# A nanobody against a ProQ/FinO family protein from Ancylobacter

Target sequence: MNAVETPVEKWRQRKTRAEATRELLVQRFPRCFMPKGQPKLPLQKGIRQAIRAVAPEISARRLHEALSDYVHGRTYLRAMTAGAARIDLDGWPDGIVSEDEAREARVRLRRADRNAARKGADHGHRDAA

Starting nanobody, numbered sequentially like the target: EVQLVESGGGLVQPGGSLRLSCAASGSTLIPLAMAWYRQAPGKGRELVAGIRLDGDIDYADSVKGRFTISRDNAKNTLYLQMNSLRPEDTAVYYCAFLARDSDGGNYLVYWGQGTLVTVSS

The two are predicted to dock like this:
Amino acid sequence: MNAVETPVEKWRQRKTRAEATRELLVQRFPRCFMPKGQPKLPLQKGIRQAIRAVAPEISARRLHEALSDYVHGRTYLRAMTAGAARIDLDGWPDGIVSEDEAREARVRLRRADRNAARKGADHGHRDAA
Amino acid sequence: EVQLVESGGGLVQPGGSLRLSCAASGSTLIPLAMAWYRQAPGKGRELVAGIRLDGDIDYADSVKGRFTISRDNAKNTLYLQMNSLRPEDTAVYYCAFLARDSDGGNYLVYWGQGTLVTVSS
């Protein structure tokens, strides 16, 4: 049976792949990538190309999924402040976060913080009930 | 606040040697890492060598075996010994000190003004 996956199933599979690839990146490049929930540092522009050059076993699809998941997380957005140094795979400075990039990150962070606070309030109401 | 002054650049023949120094003043900040970068005409700035607080050292592939980075913590001074120099080593060399900002989340990078190294016959 060639059942069509539901949107939720497709999203879950993509999330699972992204998390696995992020763990690999942390293991391979521990001065650059931090575990989920830990403080992050802004990544150099061109980080995808740099990873592909030294870790070609990671497919372009998996790498894209992992990096997208990484840079949209709250701890990464918090690190995106104007003038902050970007880092390469070995943790050395390469570039900076622009004013525009920092402004966009603050917008996204406020949305993420609002969503997290709403979930916490809902959880508390259910517990009290 | 932190001021970095490089010295030791100059004109040297291929195969020659130079020793670069970078003195930090104004603050007694102990950086997380210190590094030498270089920028050749028409190119971007690239890492040459870096030394971390824990003593771990990285070199660019193009300088391995020829350049040696070292530090004197008492004088807050960074050194780069450059041996077997080649014309492609011609560049402005910059010292960089890396520290975390006050909230501990991001790097602050302090740059020197640069010292010119020219390798030519």

All structures and effects described here were predicted by computation at the binding interface, not measured.

## CDR1, CDR2 and their neighbours

The first mutant carried R52F in CDR2. The binder's R52 had rested against target R31 and W92 and hydrogen-bonded to the target's D90 backbone. Under this swap, the predicted interaction was disfavoured. F52 kept the packing but lost the hydrogen bond, which probably mattered more than relieving the repulsion between two arginines.

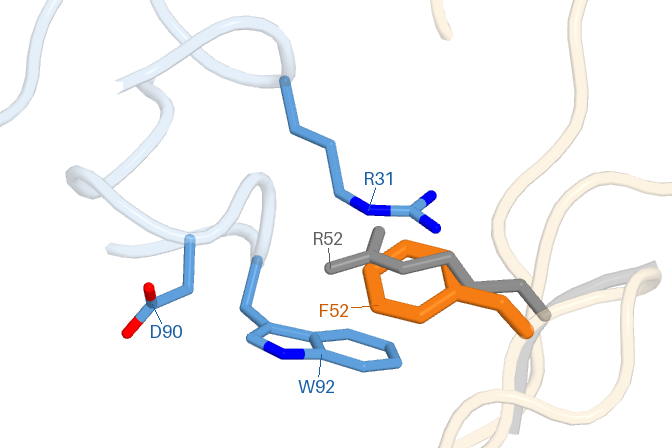
R52F beside target R31, D90 and W92, with the old side chain gray, the new one orange and the target's residues blue. Dashes in these pictures mark polar contacts in a single prediction; some don't hold up in repeat predictions, and the text doesn't count them.

G50S in CDR2 was paired with L98I in CDR3. G50 had only grazed target W92, while L98 lay against W92 and P93. The pair left the nanobody a much weaker predicted binder. No reliable pose emerged, and neither swap could be blamed individually.

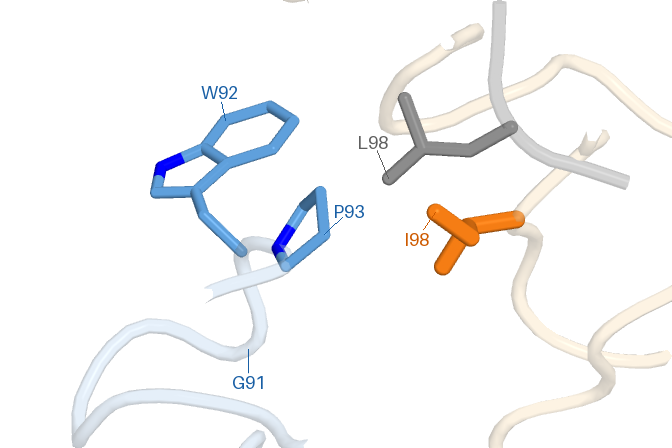
L98I near target G91, W92 and P93.

A33E and A35I replaced two CDR1 alanines that both touched target W92. With these swaps, predicted affinity climbed, and the mutant became the parent. Both new residues met W92, and I35 also reached target P93, plausibly filling space that alanine had left empty.

The pose shifted too. Binder L32 and L98 gained contact with target L41, and binder D56 with target R31. Binder Y37 lost its hydrogen bond to the P93 backbone, while binder D58 lost its bond to W92 but escaped the like charge of target D90.

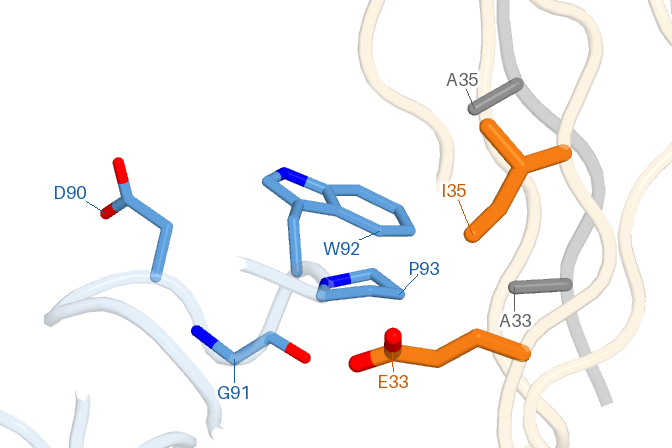
A33E and A35I beside target D90, G91, W92 and P93.

Next came E33Y with D58G, at two positions in contact with target W92. The modelled interaction was strongly disfavoured. Without a dependable pose, crowding by the tyrosine could not be distinguished from loss of the aspartate's packing.

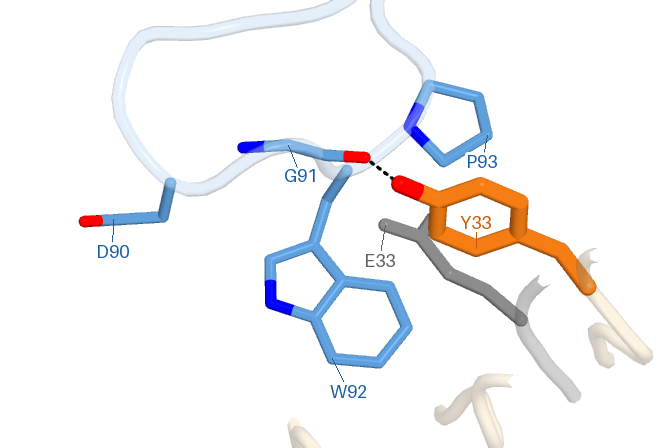
E33Y near target D90, G91, W92 and P93.

R52A was combined with L108T in CDR3. R52 had spanned target R31, D90 and W92, whereas L108 only brushed target G83, A84 and A85. The result was a far weaker predicted binder, and its placement was uncertain. Alanine could not supply arginine's hydrogen bond, a plausible cost, though the threonine may have contributed.

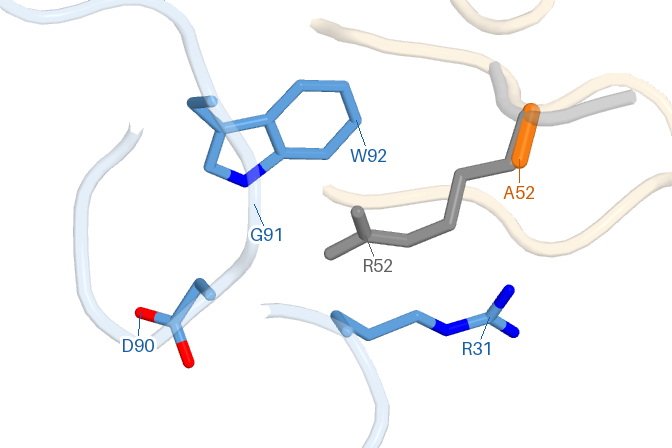
R52A, overlaid on the parent's pose, with target R31, D90, G91 and W92.

## CDR3 and its neighbours

L98P changed a binder leucine that now bridged target L41 and P93. Predicted affinity fell sharply. P98 touched only P93. Binder L32 also let go of L41, D56 stopped packing against target R31, and N106 lost a hydrogen bond to the target's R78 backbone.

The binder's Y37 and D58 recovered their earlier hydrogen bonds and its Y107 met target A85, but these gains did not compensate. Proline probably lacked the reach for L41 and may have distorted the base of the loop.

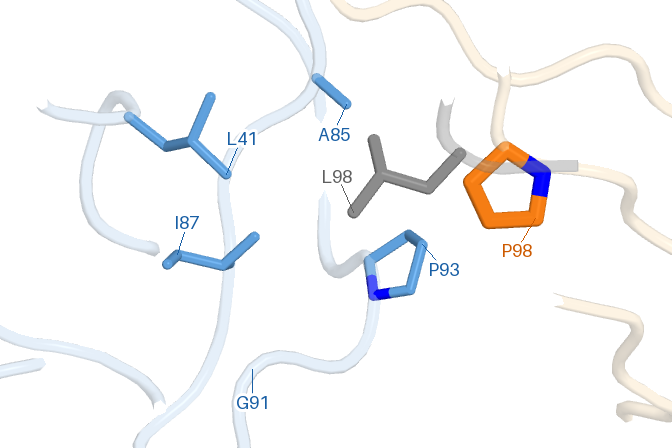
L98P among target L41, A85, I87, G91 and P93.

L108Y replaced the binder leucine that skimmed target G83, A84 and A85. The predicted interaction was favoured, and this mutant became the parent. Y108 settled against G83 and A84 and hydrogen-bonded to target T81. Such small residues leave the backbone exposed, which likely suited a flat ring with a polar tip.

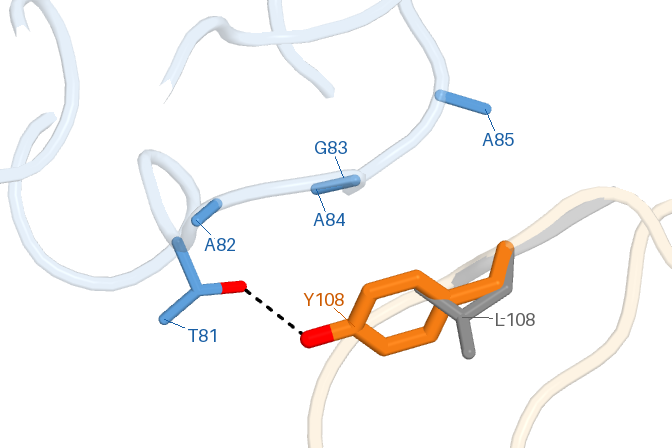
L108Y along target T81, A82, G83, A84 and A85.

L98Q and N106Y were tested together. L98 had contacted target L41 and P93, and N106 had hydrogen-bonded to target T81 and the backbone of R78 and A79. They left a much weaker predicted binder, for which no convincing pose was found. Either a polar group in a hydrophobic patch or a bulky ring in a compact hydrogen-bond network could have been responsible.

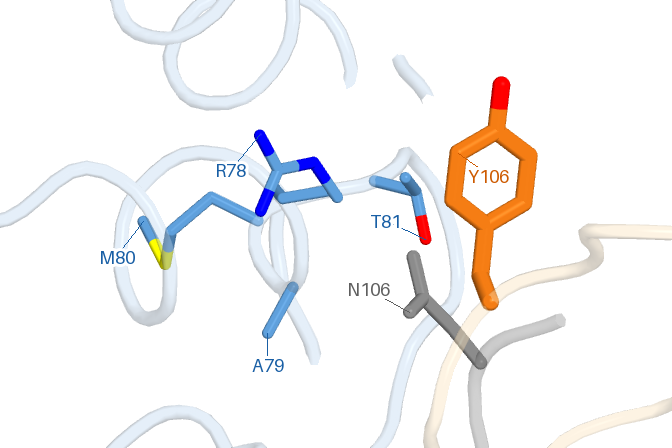
N106Y near target R78, A79, M80 and T81.

Another mutant joined D58H in CDR2 to Y108M. D58 had leaned on target W92, and Y108 had engaged target T81, G83 and A84. Computed affinity dropped steeply. H58 still touched W92, but M108 retained only G83, and binder L32 lost target L41. The missing ring and hydroxyl offered a likely explanation, although the histidine's share was unresolved.

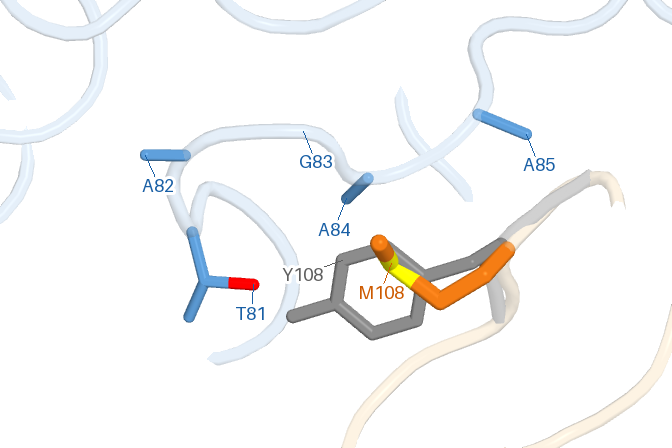
Y108M beside target T81, A82, G83, A84 and A85.

## CDR2 and the flank of CDR3

R52F was then paired with D56S. Binder D56 had packed and formed a salt bridge with target R31, which R52 touched along with D90 and W92. The predicted interaction was heavily disfavoured, and the model could not place the nanobody reliably. R52F had already been costly alone, and removing a negative partner for R31 may have compounded that.

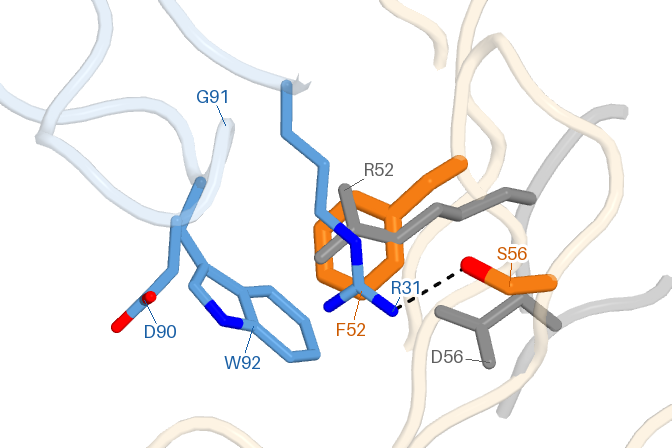
R52F and D56S near target R31, D90, G91 and W92.

G50K and Y108R replaced the glycine at the edge of target W92 and the tyrosine over target T81, G83 and A84. The nanobody became a far weaker predicted binder, with no trustworthy pose. Lysine may not have fitted beside W92, or arginine may have been a poor substitute for the ring.

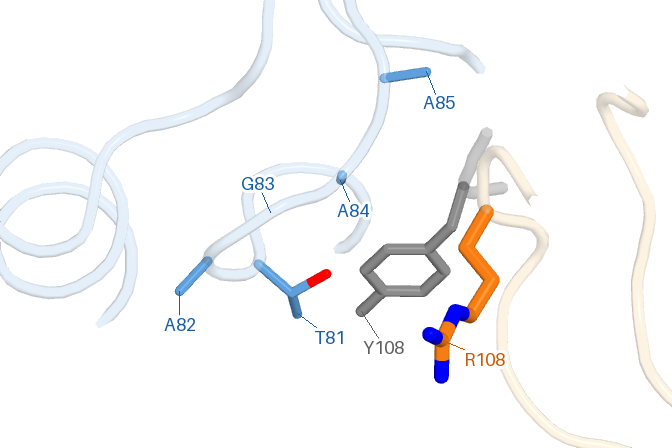
Y108R, overlaid on the parent's pose, along target T81 through A85.

## CDR3 and the adjoining loops

Y107E changed a binder tyrosine that lay against target L41 and shared a backbone hydrogen bond with target A85. Predicted affinity plunged, and the pose became uncertain. Glutamate could in principle keep the backbone bond, so the likelier problem was a charge replacing an aromatic ring against hydrophobic L41.

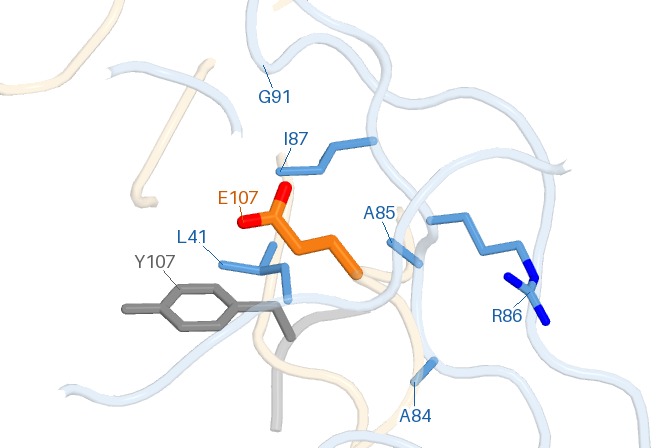
Y107E, overlaid on the parent's pose, with target L41, A85 and I87.

I35A restored the original CDR1 alanine in place of the isoleucine touching target W92 and P93. The modelled interaction was strongly disfavoured. A35 reached only W92, and a regained hydrogen bond from binder D58 to W92 did not make up the difference. This isolated the value of I35, probably its packing on P93, while leaving that of E33 unknown.

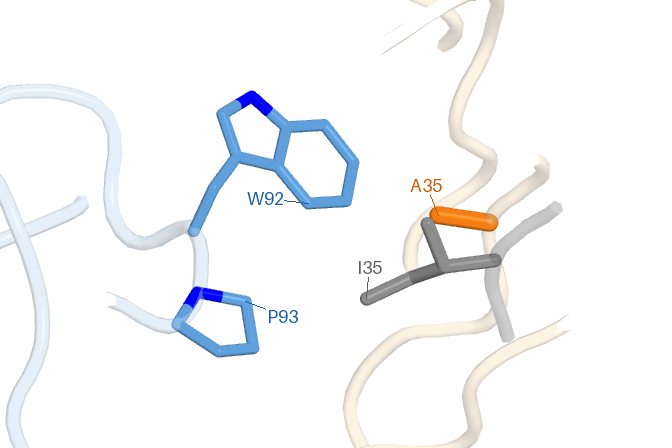
I35A beside target W92 and P93.

L98V was combined with Y107E. Both old residues had packed against target L41, with L98 also meeting target P93 and Y107 bonding to the target's A85 backbone. This gave a much weaker predicted binder that lacked a credible pose. Y107E had done the same alone, so little could be learned about valine.

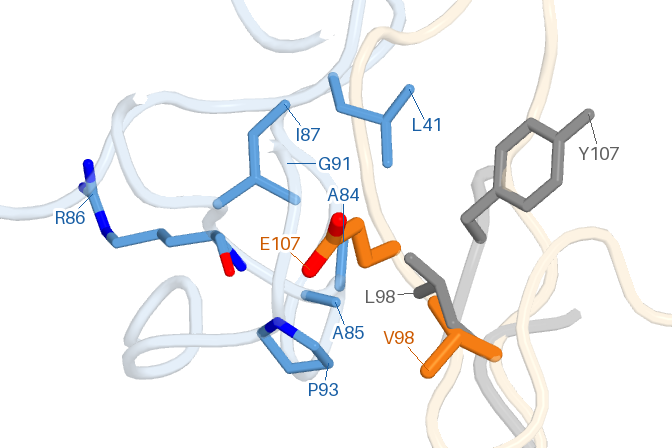
L98V and Y107E, overlaid on the parent's pose, near target L41, A85, I87 and P93.

R52K and Y108L altered the arginine at target R31, D90 and W92 and the tyrosine at target T81, G83 and A84. Expected affinity fell a long way, and no pose could be trusted. An earlier parent had docked with L108, so that loss pointed to the lysine. Positive charge alone apparently could not replace arginine's flat, hydrogen-bonding head.

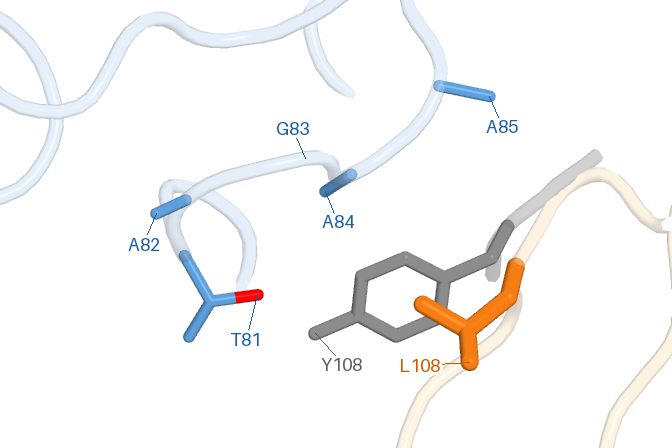
Y108L, overlaid on the parent's pose, along target T81 through A85.

## The whole interface

The best design carried A33E, A35I and L108Y. It was predicted to bind far better than the starting nanobody, with a confidently modelled interface.

Its sequence: EVQLVESGGGLVQPGGSLRLSCAASGSTLIPLEMIWYRQAPGKGRELVAGIRLDGDIDYADSVKGRFTISRDNAKNTLYLQMNSLRPEDTAVYYCAFLARDSDGGNYYVYWGQGTLVTVSS

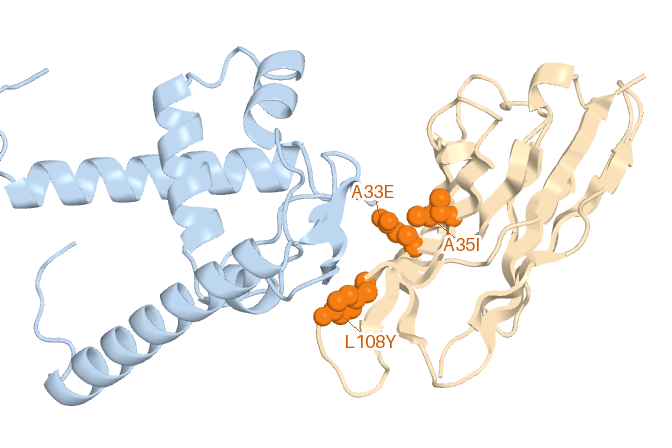
The final complex, with the target pale blue, the binder pale orange and side chains that differ from the start as orange spheres.

The predictions favoured hydrophobic packing around target W92, P93 and L41. On the binder, that meant isoleucine rather than alanine at 35, leucine at 98 and aromatic Y107, supported by L32, L47 and V109. They also favoured arginine at 52, reaching the target's D90 backbone, and tyrosine at 108, covering target G83 and A84 while bonding to T81.

Binder D54 and D56 paired with target R31, and binder N106 bonded to target R78, A79 and T81, though none was tested alone. The clearest things to avoid were shrinking binder position 35, proline at 98, glutamate at 107 and replacing R52. Larger residues at 50 fared badly too, but were only tried alongside other swaps.